# Nanobody variants against a Ktedonobacterales SH3 domain-containing protein

The starting design was a 124-residue nanobody, modelled with its CDR3 and one face of its framework against an SH3 domain-containing protein from Ktedonobacterales.

Target sequence: MNRPQADPRRTCHVTKDYQASSPDPISVEAYESFAVSEKRSAWEDNPAWIWVWCTDQRGKSGWMPKNIIHMDADTKVGMTSSAYNAIELTVTVGQKLTIEHEESGWYWCYDQLGNHGWVPISHVLILS

Starting design: EVQLVESGGGVVQPGRSLRLSCAASGFTISDYNMHWVRQAPGKGLEWIGNIYSSGDTSYNPSLKSLVTISRDDSTNTLYLQMNSLRAEDTAIYYCAREVYDELNGFSSYRISSWGKGTLVTVSS

In silico complex, binder last:
């Protein structure tokens, strides 16, 4: 049986409700340029979890992890080496989610219907 | 050494109430978020609810009207009050301590310690 060593599947339980903040936020493909603003936020006041307010070529905006942005300081044009979508999941206490990866205090998850989105790590609990 | 010992389980009739206790040692219970989790025969783990270090609580909405979590800091003990018990509430009930860690760059809130569990059987 094949089991990926570097990508173990994990499940979690929602322990606090979260309401997604935008239904159609910034979404970019790999190497697609976007505008990087001056607006910064440290998620939960953690200086390692810096998010940057960015706007794509459709004019849609959202928070992007600073860690994934490659930015030209003169032009304020950014890009990422992989696709990024800022869509969040609306989740309710007791719901089960599958975690795909973590970035800057948030999990990229999917629910039991196959919907994907970001959920704060502080709103979920890994039971094992 | 961290230890969690649940007690108060047993056989009860449907409609009755039961209070479970969890005696904690090796740490101060009010410094941590504490959880109750159960496992019915042949089923996976089901999260019941938690009490935050602040004293605020959160509950699985399927159980919210039936359960109350509290703690007594002077005795270092966590409680689960269960009311209007039903046959589907038959399970092993565990108390659990949450920790935050960043193992291998993966940040998580997870259970670091589990109790031994206490069995509640609700006869139908």
């Amino acid at each position: 049986m094949n089991r990926p060593q570097a990508d173990p599947r994990r499940t979690c339980h929602v322990t606090k409700d979260y309401q997604a903040s935008s239904p159609d936020p910034i979404s970019v493909e790999a190497y697609e340029s976007f505008a990087v603003s001056e607006k910064r936020s440290a998620w939960e006041d953690n200086p390692a979890w810096i998010w940057v307010w960015c706007t794509d070529q459709r004019g849609k905006s959202g928070w992007m992890p600073k860690n994934i942005i490659h930015m030209d300081a003169d032009t304020k044009v950014g890009m990422t080496s992989s696709a990024y979508n800022a869509i969040e999941l609306t989740v309710t206490v007791g719901q089960k989610l599958t975690i795909e990866h973590e970035e800057s205090g948030w999990y990229w998850c999917y629910d039991q219907l196959g919907n994907h989105g970001w959920v704060p790590i502080s709103h979920v609990l890994i039971l094992s | 050494e961290v230890q969690l010992v649940e007690s108060g389980g047993g056989v009860v009739q449907p409609g009755r109430s039961l209070r479970l206790s969890c005696a904690a040692s090796g740490f101060t219970i009010s410094d941590y978020n504490m959880h109750w989790v159960r496992q019915a025969p042949g089923k996976g783990l089901e999260w019941i609810g938690n009490i935050y270090s602040s004293g605020d609580t959160s509950y699985n909405p399927s159980l919210k009207s039936l359960v109350t979590i509290s703690r007594d800091d002077s005795t270092n003990t966590l409680y689960l009050q269960m009311n209007s018990l039903r046959a589907e509430d038959t399970a092993i009930y565990y108390c659990a301590r949450e920790v935050y860690d960043e193992l291998n760059g993966f940040s998580s809130y997870r259970i670091s310690s589990w109790g031994k569990g206490t069995l509640v059987t609700v006869s139908s």

Numbering is sequential along each chain, with no antibody scheme applied. CDR3 paired its backbone with target I126 and laid F106 across the neighbouring strands. Framework residues gathered around target L127 and V93, while CDR2 reached target T15. All structures and effects on binding described here were computed, not measured.

## 1. R110Y

CDR3 residue R110 rested against target I126. With tyrosine there, the variant was predicted to bind far more weakly and could not be placed reliably on the target. A rigid ring may fit poorly between Y109 and I111, the binder residues that paired with the target backbone.

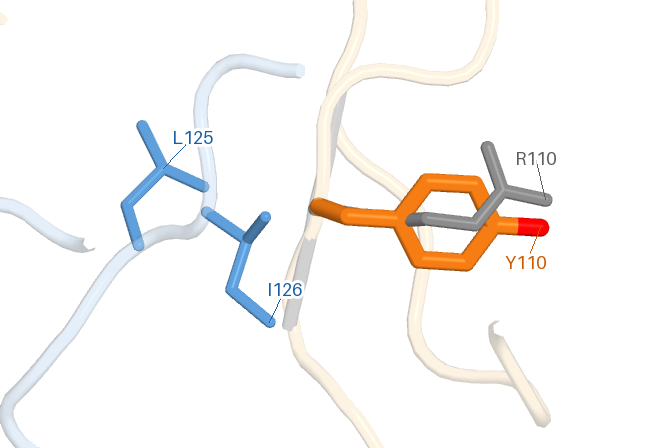
R110Y beside target L125 and I126, with the old side chain gray, the new one orange and target residues blue. The close-ups each come from a single predicted structure, whose polar contacts are dashed; the text follows the consensus of the predictions, so the two can differ.

## 2. D56S/S107A

D56 in CDR2 had no consistent partner, while S107 in CDR3 hydrogen-bonded through its backbone to target Y107. The pair came out ahead in the prediction, and this variant became the parent sequence.

A107 kept the backbone bond and added contact with target E102. A methyl group may suit the aliphatic part of that glutamate, but neither change was tested alone, so the credit cannot be assigned.

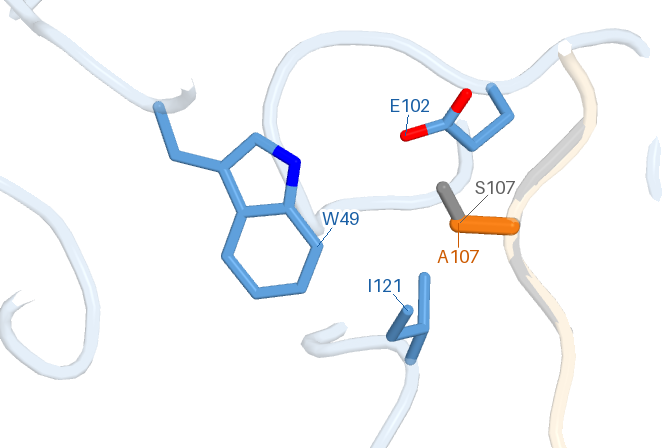
S107A with target W49, E102 and I121.

## 3. S108F/R110M

In the parent sequence, CDR3 residue S108 grazed target Y107, I121 and I126, and R110 lightly touched target L125 and I126. The variant was far inferior by the score, and no dependable binding arrangement emerged. Crowding by phenylalanine, loss of the arginine, or both could have been responsible.

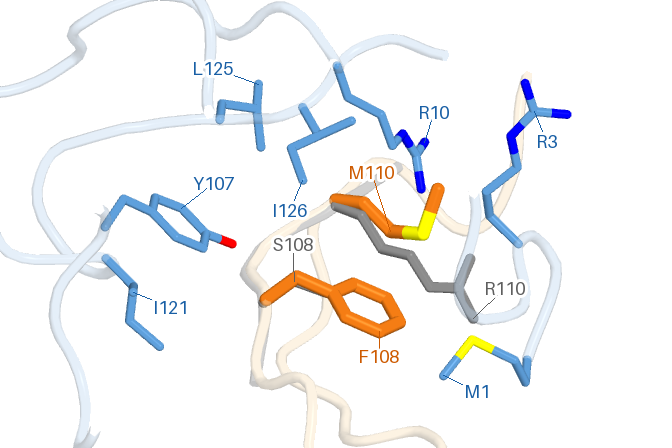
S108F/R110M among target M1, R3, R10, Y107, I121, L125 and I126.

## 4. Y52R

Y52 in CDR2 only brushed target T15. Arginine was predicted to improve binding and was carried forward.

R52 hydrogen-bonded to the backbone of target T15, probably helped by its long, flexible side chain, and binder S58 gained contact with target V93. The gain came even though binder I111 lost its backbone bond to target I126 and binder W114 lost contact with target L127.

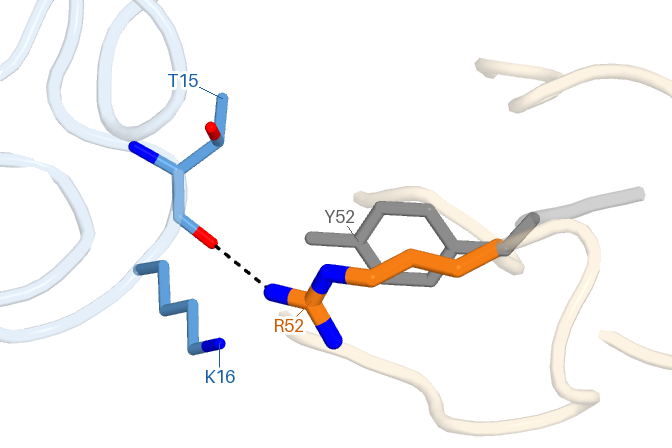
Y52R next to target T15 and K16.

## 5. S108T

Binder S108 still made only glancing contact with target Y107, I121 and I126. Threonine came out behind in the prediction.

T108 hydrogen-bonded to target Y107, and the binder's A107 backbone bonded to target E102. However, binder Y109 lost its backbone pairing with target I126, and framework W47 lost target H13. The branched side chain may have shifted the loop at a cost the new bonds did not repay.

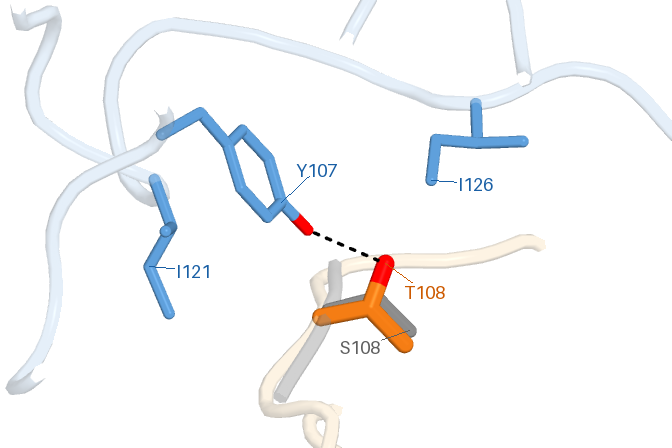
S108T with target Y107, I121 and I126.

## 6. G105N

G105 in CDR3 lay just within reach of target E102. Asparagine left predicted binding essentially unchanged and was not kept. It touched that glutamate just as lightly, suggesting room for a side chain but little for it to do.

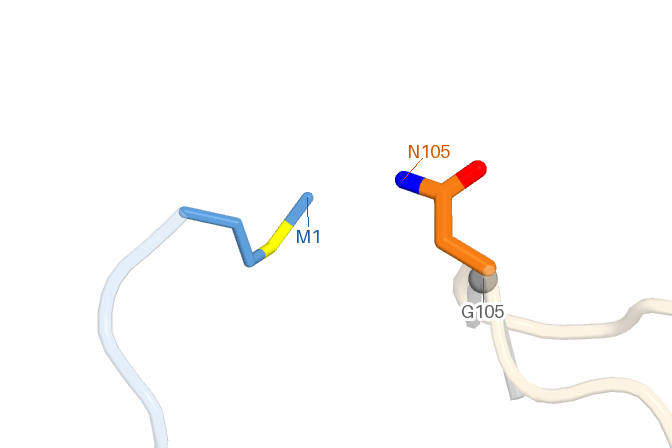
G105N shown with target M1.

## 7. F106I

Binder F106 covered a patch formed by target R10, I99, E102, Y107 and I126. The isoleucine variant was predicted to bind more weakly. It retained only target E102 from that patch, so hydrophobicity alone apparently could not replace a broad, flat ring.

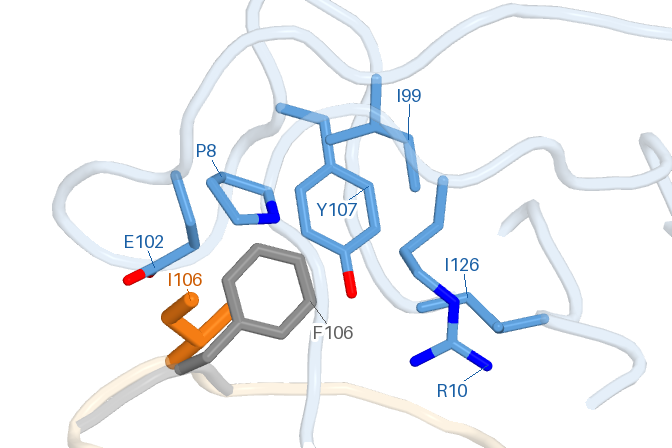
F106I among target P8, R10, I99, E102, Y107 and I126.

## 8. F106Y

This change added a hydroxyl to the ring covering the same patch. It was predicted to impair binding, and phenylalanine stayed.

Binder Y106 kept target E102 and Y107 but lost target R10, I99 and I126. A hydroxyl is costly to bury beside isoleucines, which may have displaced the ring.

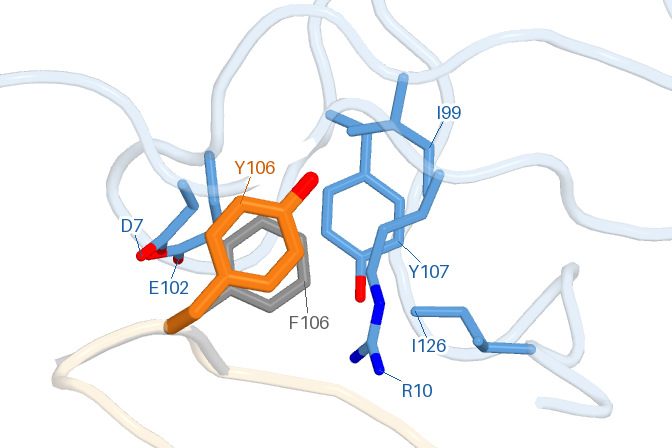
F106Y among target D7, R10, I99, E102, Y107 and I126.

## 9. R52K

Binder R52 donated a hydrogen bond to the backbone of target T15. Lysine came out about level in the prediction, so arginine remained.

K52 had no persistent contact, and binder S58 lost both its bond to target T15 and its contact with target V93. The contacts do not explain the tie, though the shared positive charge may matter more than those particular bonds.

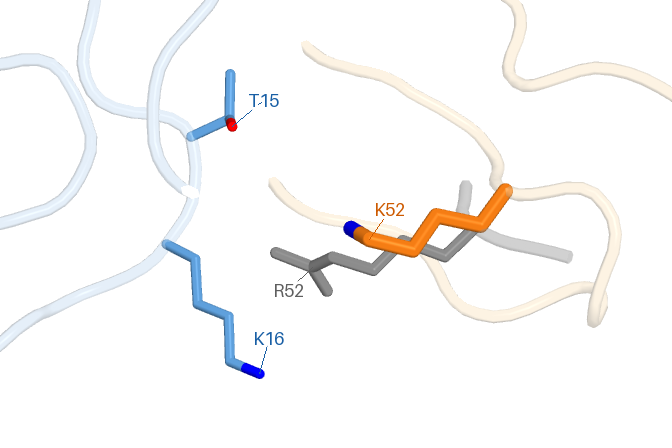
R52K next to target T15 and K16.

## 10. R52Y/Y100F

R52 in CDR2 bonded to target T15, and Y100 in CDR3 leaned on target W49. The double change was inferior by the score.

F100 still met target W49, but Y52 hardly reached target T15 and binder S58 lost target V93. Framework L45, Y94 and W114 picked up target P4. Reversing the earlier Y52R change plausibly contributed, leaving the effect of Y100F unresolved.

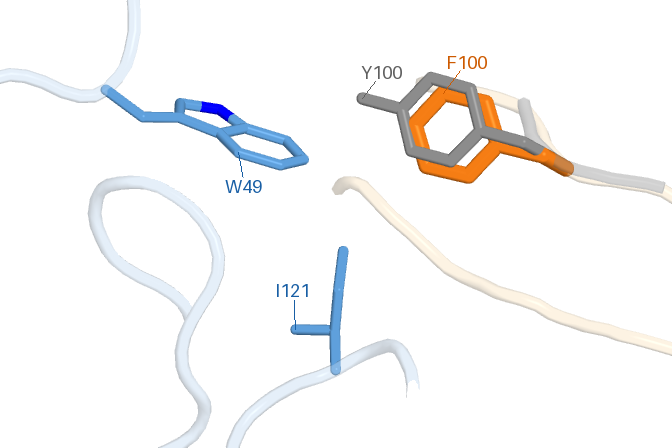
Y100F with target W49 and I121.

## 11. S112G

S112, near the end of CDR3, made no lasting contact with the target. The glycine variant was predicted to bind more tightly and became the parent sequence.

G112 had no steady partner either, but neighbouring I111 regained its backbone bond with target I126. Glycine permits a wider range of backbone angles, which may have let the loop settle against the target strand.

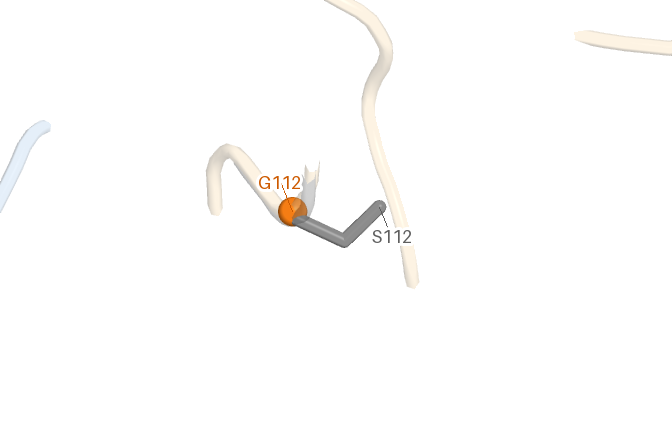
S112G, with no target residue close enough to be drawn.

## 12. G105N

Binder G105 still skimmed target E102 in the updated parent sequence. The variant was roughly equal by the score, and glycine was retained.

N105 stayed peripheral, while framework W47 lost contact with target G94. Similar results in two backgrounds suggest that this position tolerates asparagine without benefiting from it.

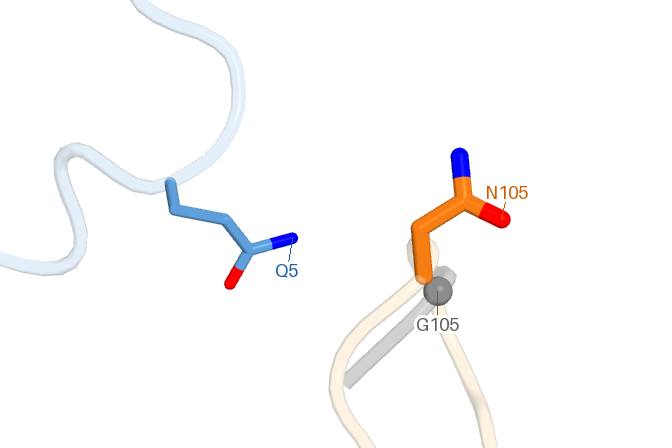
G105N shown with target Q5.

## 13. E98Y

E98, at the start of CDR3, lay against target L125. Tyrosine came out far behind in the prediction, with no trustworthy placement of the binder. Although a ring might seem a natural partner for leucine, the base of the loop may lack room for one.

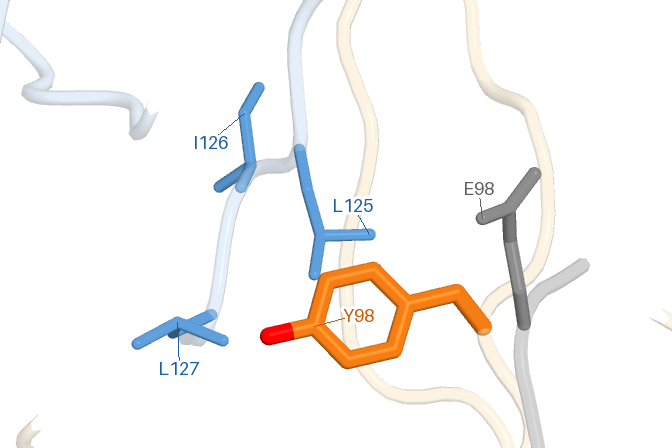
E98Y laid onto the parent sequence's pose, with target L125, I126 and L127.

## 14. E98W

Here tryptophan replaced the same glutamate beside target L125. The change was predicted to impair binding severely, and the modelled complex was again uncertain. Both aromatic results could reflect excess bulk or a need for the carboxylate, and these variants do not separate the two.

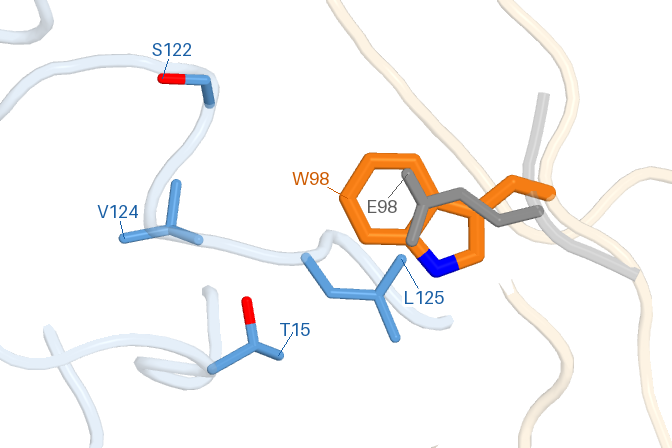
E98W laid onto the parent sequence's pose, with target T15, S122, V124 and L125.

## 15. A107Y

Binder A107 touched target E102 and bonded through its backbone to target Y107. The tyrosine variant was predicted to bind much more weakly.

That bond survived, but the contact with target E102 disappeared, as did the pairing of binder I111 with target I126. Binder Y100 gained target I121. The large ring probably forced CDR3 to sit differently.

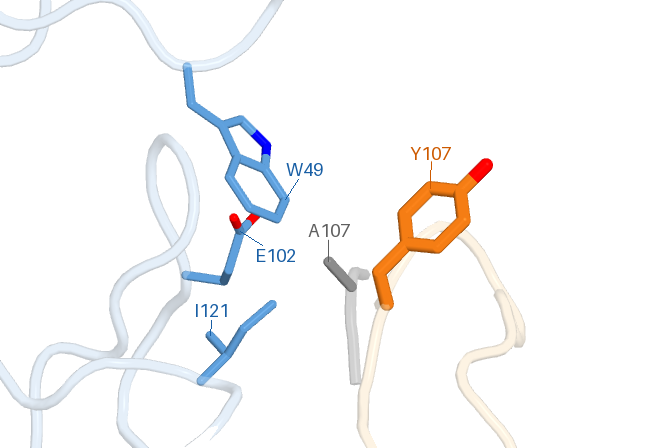
A107Y with target W49, E102 and I121.

## 16. Y109V

Binder Y109 lay on the helical target residues I121 and S122, with its backbone bonded to target I126. Valine was inferior by the score.

V109 kept the bond and target I121 but lost target S122. Elsewhere, binder F106 lost target I126, framework W47 lost target G94, and binder Y100 gained target I121. Valine was probably too short to cover the helix as tyrosine had.

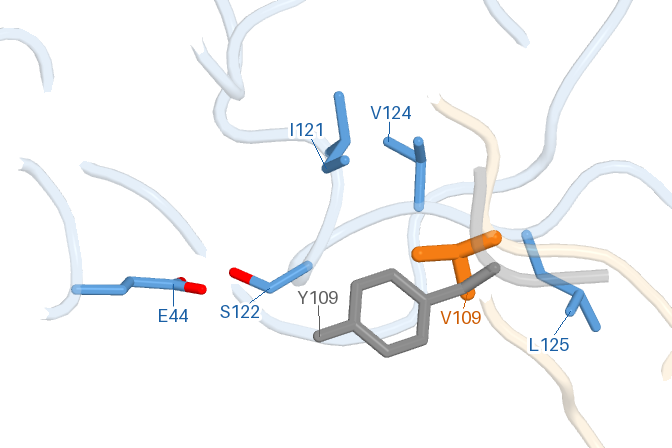
Y109V among target E44, I121, S122, V124 and L125.

## 17. D31N/A107G

D31 in CDR1 had no regular target contact, while binder A107 met target E102 and bonded to target Y107. The variant came out far behind in the prediction.

N31 remained uninvolved, and G107 kept only the backbone bond. Binder I111 lost its bond to target I126 and its contact with target L127, framework W47 lost target G94, and binder Y100 gained target I121. Removing the methyl may have loosened CDR3, although an effect of D31N cannot be excluded.

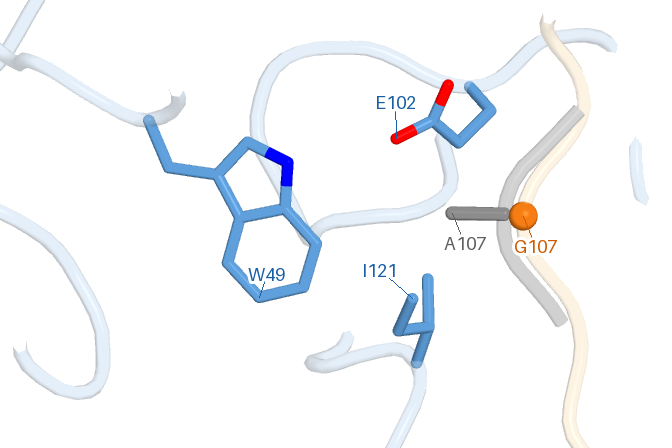
A107G with target W49, E102 and I121.

## The final design and what the target favors

The best design was variant 11, which carried Y52R/D56S/S107A/S112G and was predicted to bind far more tightly than the start, with a confidently modelled interface.

Final sequence: EVQLVESGGGVVQPGRSLRLSCAASGFTISDYNMHWVRQAPGKGLEWIGNIRSSGSTSYNPSLKSLVTISRDDSTNTLYLQMNSLRAEDTAIYYCAREVYDELNGFASYRIGSWGKGTLVTVSS

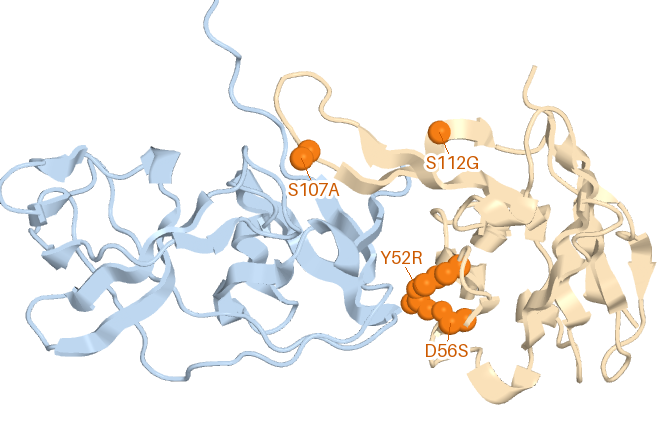
The whole final complex, with the target pale blue, the binder pale orange and side chains that differ from the start as orange spheres.

The predictions favor a CDR3 that pairs its backbone with target I126 through Y109 and I111. Around that pairing, they favor phenylalanine at binder position 106 for the patch around target I99, and tyrosine at 109 for the target helix. Small residues suit the nearby binder positions: alanine at 107, serine at 108 and glycine at 112. In CDR2, either arginine or lysine suits position 52.

The rest of the modelled interface relies largely on nonpolar contact. Binder V37, L45, W47 and I111 surround target L127, binder H35, E98 and I111 meet target L125, and binder Y100 rests on target W49. Of these binder positions, only 98 and 100 were varied.

The predictions disfavor aromatic replacements at binder positions 98, 107 and 110, threonine at 108, valine at 109, and isoleucine or tyrosine at 106. Overall, they favor preserving the fit of CDR3 over adding bulk to it.